The target was a bacterial DUF6378 domain-containing protein.

Target sequence: MDKNGILDKAKTIINGERQGTYGNAEDNFTSIAAFWSTYLNTSIDSTDVANMMILMKVARNSSGVYKDDNYIDICGYAALGGEIAANTTKKEDDINEE

Starting binder sequence: SEEEYRRLLREFEELSKKAGRARRLFLEAYAILQSAKERGDEPLAEKARKAYVTYADILEHYVEEQMRLLSEIRKAAKELEEEEEEQ

Folding the sequences together gives this model.
Amino acid sequence: MDKNGILDKAKTIINGERQGTYGNAEDNFTSIAAFWSTYLNTSIDSTDVANMMILMKVARNSSGVYKDDNYIDICGYAALGGEIAANTTKKEDDINEE
Amino acid sequence: SEEEYRRLLREFEELSKKAGRARRLFLEAYAILQSAKERGDEPLAEKARKAYVTYADILEHYVEEQMRLLSEIRKAAKELEEEEEEQ
Repeated sequence: MDKNGILDKAKTIINGERQGTYGNAEDNFTSIAAFWSTYLNTSIDSTDVANMMILMKVARNSSGVYKDDNYIDICGYAALGGEIAANTTKKEDDINEE
Repeated sequence: SEEEYRRLLREFEELSKKAGRARRLFLEAYAILQSAKERGDEPLAEKARKAYVTYADILEHYVEEQMRLLSEIRKAAKELEEEEEEQ
């Protein structure tokens, strides 16, 4: 599978059945982050959850068995995490604009 | 129902504890792996790598279950809201 195919599949997955209702991915990561923060007694936000998903896929790649799904999932979680981070940055930029 | 909503929240809470422990062990295995590689301790590095992959699999499973439960919790909360509006 080529690089365009990997990106196309990632796009389908993040917009597909696993992520099938509007806004669920960000809401899910926010909820998970809130509970993790409470039980681990440390500050975890939704982008931390997205980054953890990426790290889990990187760990699987280190097992020595290549699977397209691992890289496809990394692209998907990176896109979700980037969107969440960009929304946070836009709020900060709105405050700083003069 | 309210009882179903509370039961689902309790399940999510317990699963979150398991996921939190798995997250901690995952990160610890990663730290040990990096330290072992820096020291050239190949036996420890291989053991840490195996643990790192194992905890990654465990954590992914728990997070997938957390996302499934959140979908059920949202549904139960919406049903409870509708019941309250009918009163």

All structures and binding outcomes here are predictions drawn from modeling and scoring the interface, and none was measured.

## Round 1: R21D

R21D, in the binder's first helix, was predicted to strengthen binding. Arg21 had made no consistent contact with the target, whereas Asp21 lay against the target's Tyr39 and hydrogen-bonded to it. The binder's Glu13 gave up its own hydrogen bond and packing with that tyrosine, and its Ser16 also lost touch with it. A short carboxylate at position 21 may have been a better-placed partner for the tyrosine hydroxyl. This design became the baseline.

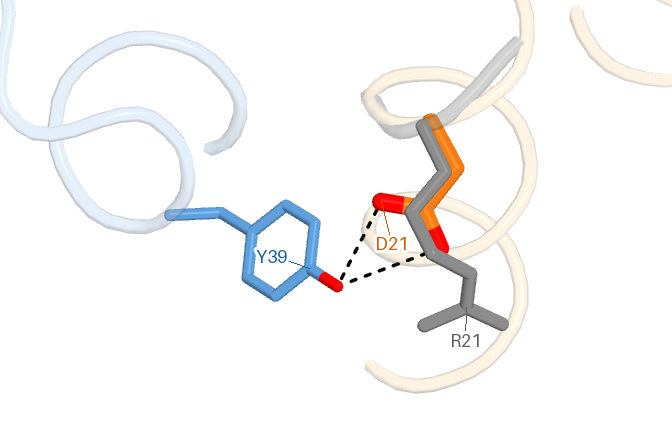
R21D beside the target's Tyr39, with the old side chain in gray, the new one in orange and the target residue in blue. These views use one predicted model apiece and draw its polar contacts as dashes; the text follows the consensus of the predictions, so the two can differ.

## Round 2: G20A

G20A, one position earlier in the same helix, left the ranking about where it was. Gly20 had only grazed the target's Trp36, Tyr39 and Leu40, and the added methyl group settled against Tyr39 and Leu40. Alanine usually suits a helix better than glycine does, but neither that nor the closer packing brought a clear gain. The baseline kept Gly20.

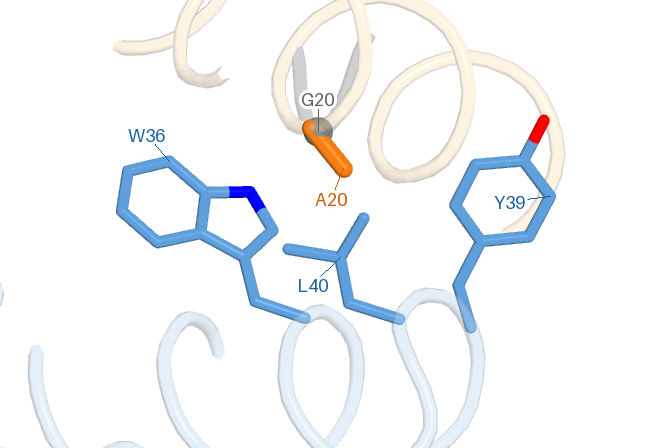
G20A with the target's Trp36, Tyr39 and Leu40.

## Round 3: A19R and R23M

The first-helix pair A19R and R23M ranked far lower than the baseline. Ala19 had rested on the target's Trp36, and Arg23 had stretched across Trp36, Ile44 and Met52. The mutant could not be placed reliably on the target, so its contacts were unknown. Arginine may have been too bulky for position 19, or methionine a poor substitute at 23, but the two effects could not be separated. Both mutations were discarded.

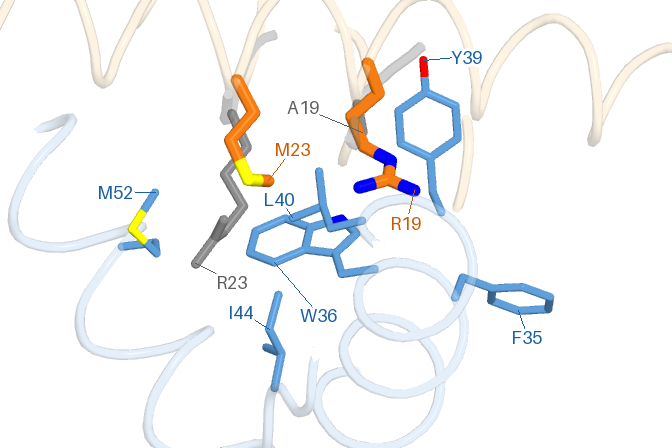
A19R and R23M among the target's Phe35, Trp36, Tyr39, Leu40, Ile44 and Met52.

## Round 4: E13W

With E13W in the first helix, the binder was predicted to bind more tightly. In the baseline, Glu13 touched only the target's Phe35. Tryptophan kept that contact and extended to Thr38 and Tyr39. Its broad indole ring probably suited this largely aromatic stretch of target helix better than a charged carboxylate did. The mutation was carried forward alongside R21D.

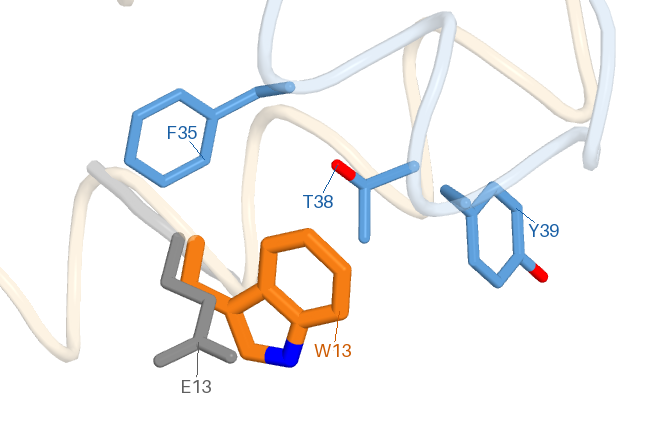
E13W next to the target's Phe35, Thr38 and Tyr39.

## Round 5: S16G

S16G, a turn farther along the first helix, was predicted to destabilize the complex greatly. Ser16 had sat against the target's Phe35, while glycine merely brushed Trp36. The binder's Trp13 also came away from the target's Tyr39, and its Ala19 from the target's Trp36. Removing the side chain may have left a gap and loosened the helix, which would account for losses on both sides of the mutation. Ser16 stayed.

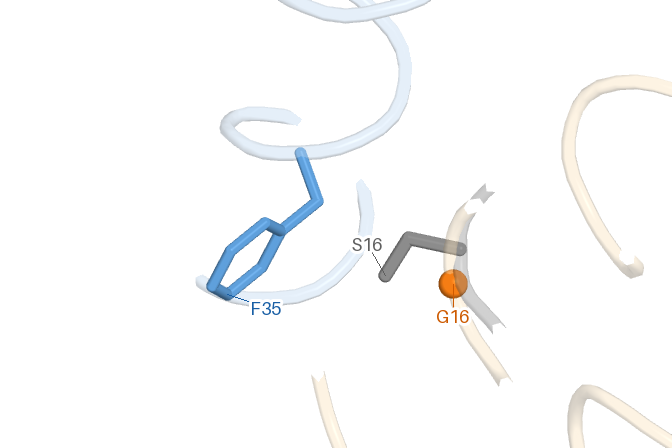
S16G and the target's Phe35.

## Round 6: G20A

G20A, now tried on the baseline containing Trp13, was about equal by the score. This time alanine turned the glycine's glancing approaches to the target's Trp36, Tyr39 and Leu40 into direct packing. The site appeared to have room for a methyl group without rewarding it, and the baseline was unchanged.

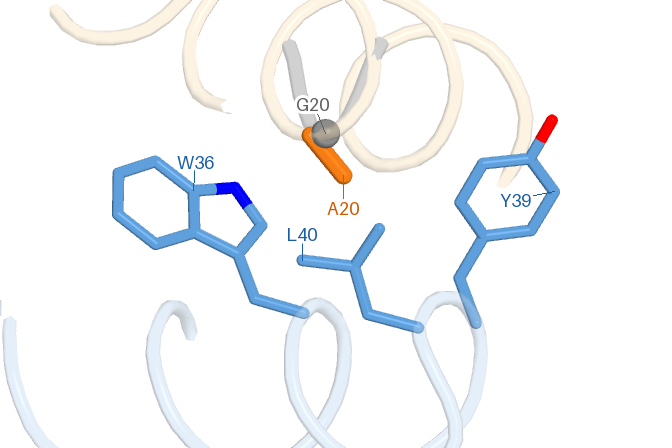
G20A facing Trp36, Tyr39 and Leu40 of the target.

## Round 7: Q66F and L70R

Together, Q66F and L70R in the second helix were far inferior by the score. Gln66 had leaned on the target's Ile32, and Leu70 on its Asn28 and Ser31. No dependable bound arrangement emerged for the mutant. The larger side chains may have crowded this part of the target, although there were no new contacts to support that idea or to single out either mutation. Neither was kept.

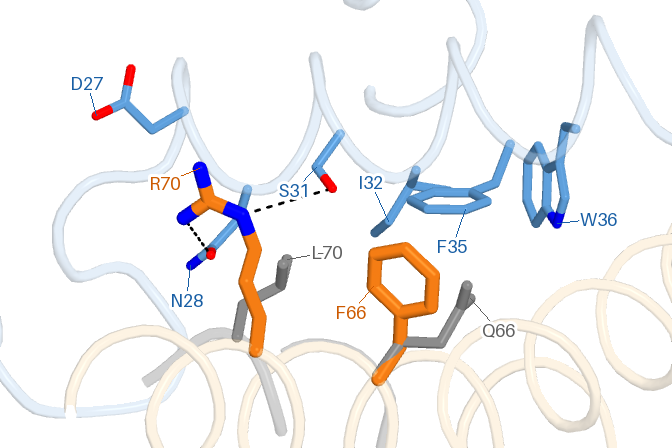
Q66F and L70R with the target's Asp27, Asn28, Ser31, Ile32, Phe35 and Trp36.

## Round 8: R23K

R23K, in the first helix, was predicted to weaken binding. Lysine preserved the arginine's contacts with the target's Trp36 and Met52 but did not reach Ile44, and the binder's Leu59 parted from the target's Met52. Since the positive charge was conserved, arginine's advantage probably lay in its length and its flat guanidinium group, which can lie along nonpolar surfaces. The baseline retained Arg23.

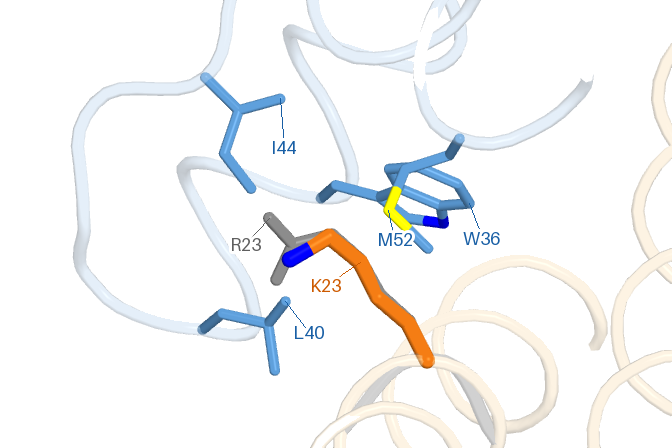
R23K near the target's Trp36, Leu40, Ile44 and Met52.

## Round 9: R74L

The design with R74L, toward the far end of the second helix, was predicted to bind much more weakly. Arg74 had hydrogen-bonded to the target's Asn28 and rested against Asn24, whereas leucine found no lasting partner. The contact between the binder's Leu59 and the target's Met52 also disappeared. This polar edge of the site seemed to call for a long hydrogen-bond donor, a role leucine could not fill. The mutation was dropped.

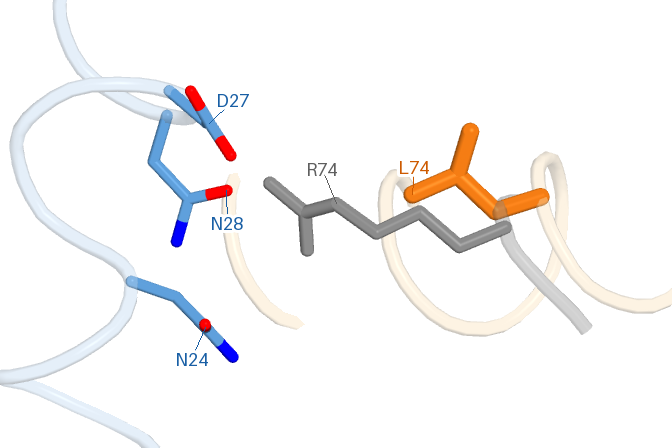
R74L alongside the target's Asn24, Asp27 and Asn28.

## Round 10: E60T

E60T, in the middle of the second helix, ranked lower than the baseline. Glu60 had formed salt bridges with the target's Lys57 and Arg60 while lying against Met56. Threonine, short and uncharged, lost the salt bridges and scarcely reached the methionine. The missing charge pairing was the likeliest cause, perhaps compounded by threonine's poorer fit to a helix. Glu60 remained in place.

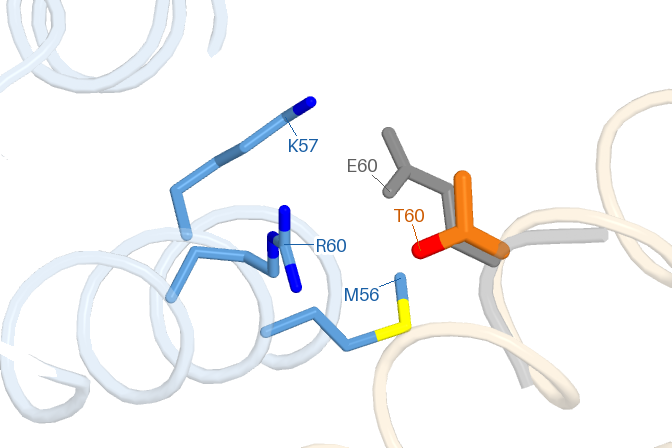
E60T with the target's Met56, Lys57 and Arg60.

## Round 11: K17V and F26L

Combining K17V and F26L in the first helix was predicted to weaken binding sharply. Val17 met the target's Tyr39, as lysine had. Phe26, however, had spanned the target's Met52, Leu55 and Ala59, and leucine reached only Met52.

New hydrogen bonds, from the binder's Tyr52 to the backbone of the target's Leu55 and from the binder's Gln66 to the target's Trp36, did not compensate. The contacts pointed to reduced hydrophobic coverage at position 26, but a cost from valine could not be excluded. The pair was set aside.

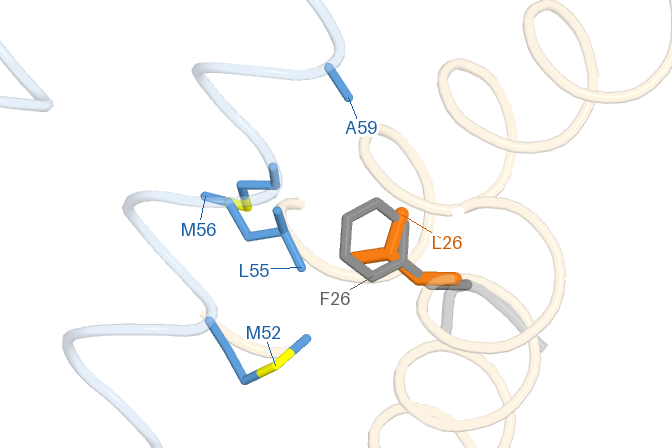
F26L against the target's Met52, Leu55, Met56 and Ala59.

## Round 12: R23Q and R74V

R23Q and R74V, which replaced an arginine in each helix, ranked far lower. In the baseline, Arg23 had covered the target's Trp36, Ile44 and Met52, and Arg74 had engaged Asn24 and Asn28. The mutant's placement was too uncertain for contacts to be assigned. The result agreed with the earlier single mutations at these positions, though it did not show how much each contributed. Both arginines were retained.

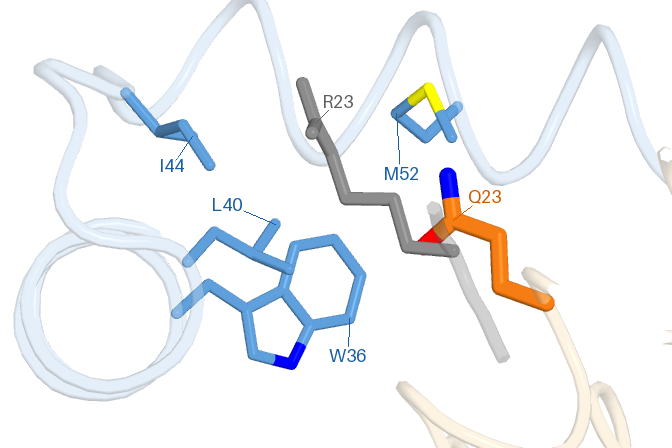
R23Q beside the target's Trp36, Leu40, Ile44 and Met52.

## Round 13: A19S

A19S, in the first helix, was predicted to stabilize the complex. Serine maintained the alanine's packing against the target's Trp36 and added a hydrogen bond to it. Although tryptophan is mostly nonpolar, its ring NH can donate to a hydroxyl, and serine probably supplied that partner with little extra bulk. Ser19 joined Trp13 and Asp21 in the baseline.

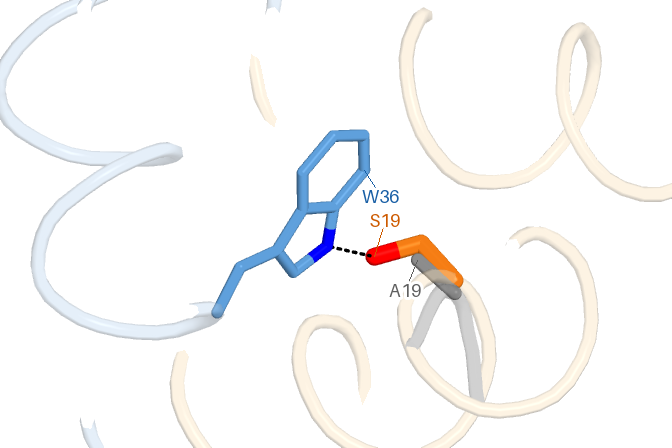
A19S and the target's Trp36.

## Round 14: F26W

F26W, in the first helix, was inferior by the score. Like phenylalanine, tryptophan contacted the target's Met52 and Leu55, but it traded Ala59 for Met56, and the binder's neighboring Leu27 lost its hold on the target's Met52. The larger ring may have fitted this hydrophobic patch only by disturbing the packing beside it. The baseline kept Phe26.

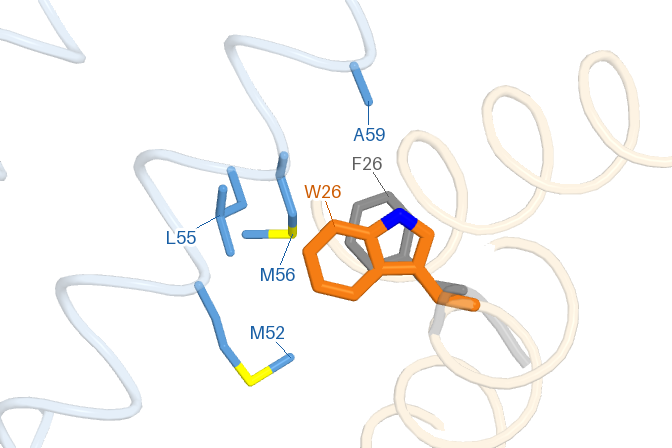
F26W with the target's Met52, Leu55, Met56 and Ala59.

## Round 15: G20I and S71H

G20I in the first helix and S71H in the second were jointly predicted to destabilize the complex severely. Ile20 pressed against the target's Trp36, Tyr39 and Leu40, which glycine had only skimmed. Ser71 had hardly met the target's own Gly20, whereas His71 contacted the target's Tyr22, as the binder's Glu64 and Met67 now did too. The binder's Phe26 also gained the target's Met56.

Against these additions, the binder's Asp21 lost both its hydrogen bond and its packing with Tyr39, and its Arg23 slipped off the target's Ile44. Branched isoleucine may have wedged the first helix away from those partners, but its effect was not isolated from that of histidine. Neither mutation went forward.

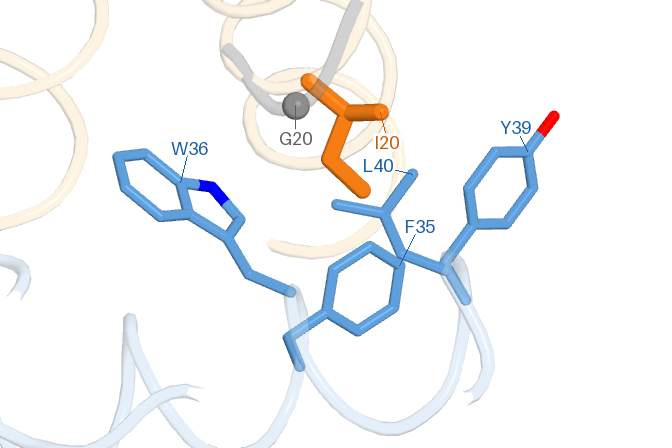
G20I amid the target's Phe35, Trp36, Tyr39 and Leu40.

## Round 16: G20A

On the baseline that included Ser19, G20A made no appreciable difference to predicted binding. Alanine again closed the gap that glycine had left to the target's Trp36, Tyr39 and Leu40. The same neutral result in three backgrounds showed that added contact did not necessarily improve a design. Gly20 was left as it was.

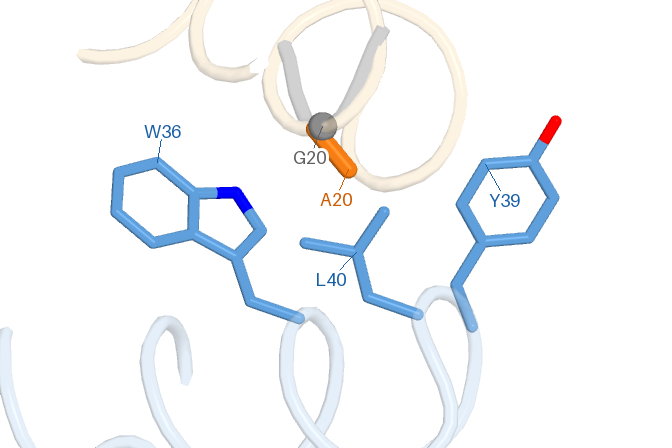
G20A near the target's Trp36, Tyr39 and Leu40.

## Round 17: W13V and Y52W

The design carrying W13V in the first helix and Y52W in the second was superior by the score. Val13 held on to the target's Phe35 but gave up Thr38 and Tyr39. Trp52 kept the tyrosine's contact with the target's Ala59 and added Val58. Elsewhere, the binder's Phe26, Arg49 and Met67 picked up the target's Met56, Ser62 and Tyr22, respectively, while its Arg74 left the target's Asn24.

Wider nonpolar coverage around position 52 may have outweighed the smaller footprint at 13, but neither mutation was tested alone. Both entered the baseline.

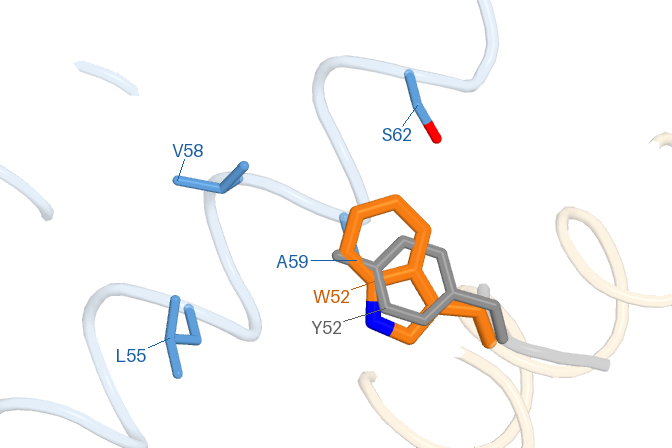
Y52W next to the target's Leu55, Val58, Ala59 and Ser62.

## Round 18: F26W and L70H

With F26W in the first helix and L70H in the second, the binder was predicted to bind far more weakly. Trp26 kept the target's Met52 and Leu55 but lost Met56 and Ala59. His70 preserved the leucine's contacts with the target's Asn28 and Ser31, adding Asp27 and a hydrogen bond to Asn28. Meanwhile, the binder's Leu27 and Leu59 separated from the target's Met52, and its Arg49 from the target's Ser62.

F26W had already ranked lower alone, so disrupted hydrophobic packing plausibly contributed, while the effect of histidine remained unresolved. Both mutations were rejected.

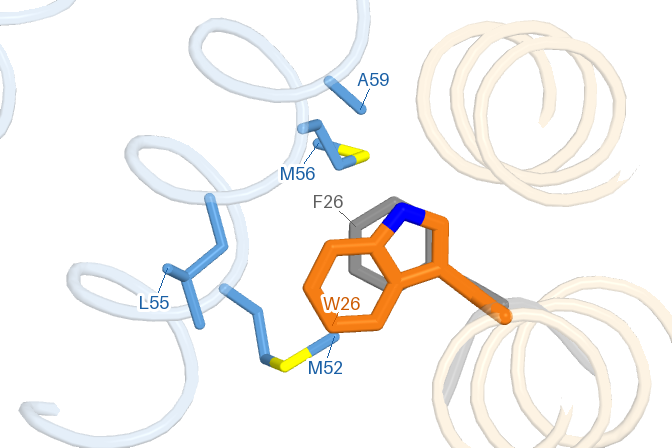
F26W facing the target's Met52, Leu55, Met56 and Ala59.

## The resulting design

The best design overall came from round 17 and ranked far higher than the starting binder, from which it differed by E13V, A19S, R21D and Y52W.

Final binder sequence: SEEEYRRLLREFVELSKKSGDARRLFLEAYAILQSAKERGDEPLAEKARKAWVTYADILEHYVEEQMRLLSEIRKAAKELEEEEEEQ

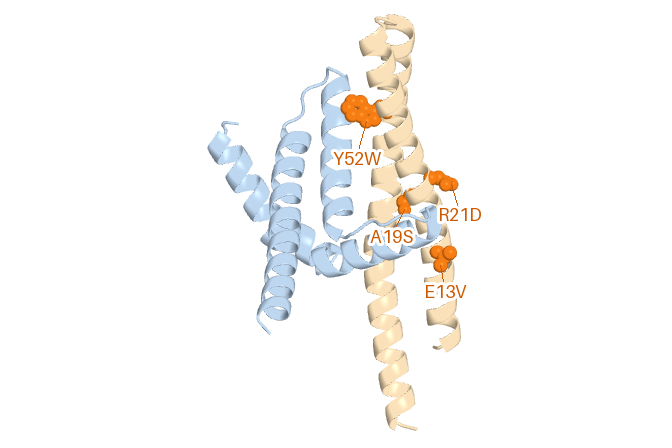
The whole final complex, with the target in pale blue, the binder in pale orange and the side chains that differ from the start as orange spheres.

## What the predictions favored

Along the target's aromatic stretch of Phe35, Trp36 and Tyr39, the predictions favored short polar side chains on the binder's first helix: Ser16 against Phe35, Ser19 hydrogen-bonded to Trp36, and Asp21 hydrogen-bonded to Tyr39. At binder position 13, tryptophan ranked above glutamate, and valine served in combination with Trp52. Position 20 accepted glycine and alanine about equally, while position 23 did best with the long reach of arginine.

The target's hydrophobic patch from Met52 to Ala59 was best matched by phenylalanine at binder position 26, supported in the final model by the binder's Leu27, Trp52, Ala56 and Leu59. Polar regions favored complementary partners on the second helix, with Glu60 pairing with the target's Lys57 and Arg60, and Arg74 donating a hydrogen bond to the target's Asn28.

The clearest binder substitutions to avoid, each disfavored on its own, were glycine at 16, lysine at 23, tryptophan at 26, threonine at 60 and leucine at 74. Bulky residues at 19 and 20, leucine at 26, and the replacements at 66 and 70 were disfavored only in pairs, so the case against each was less certain. Across the interface, new contacts tended to be a poor exchange when they came at the expense of those made by the binder's Asp21, Arg23 or Phe26.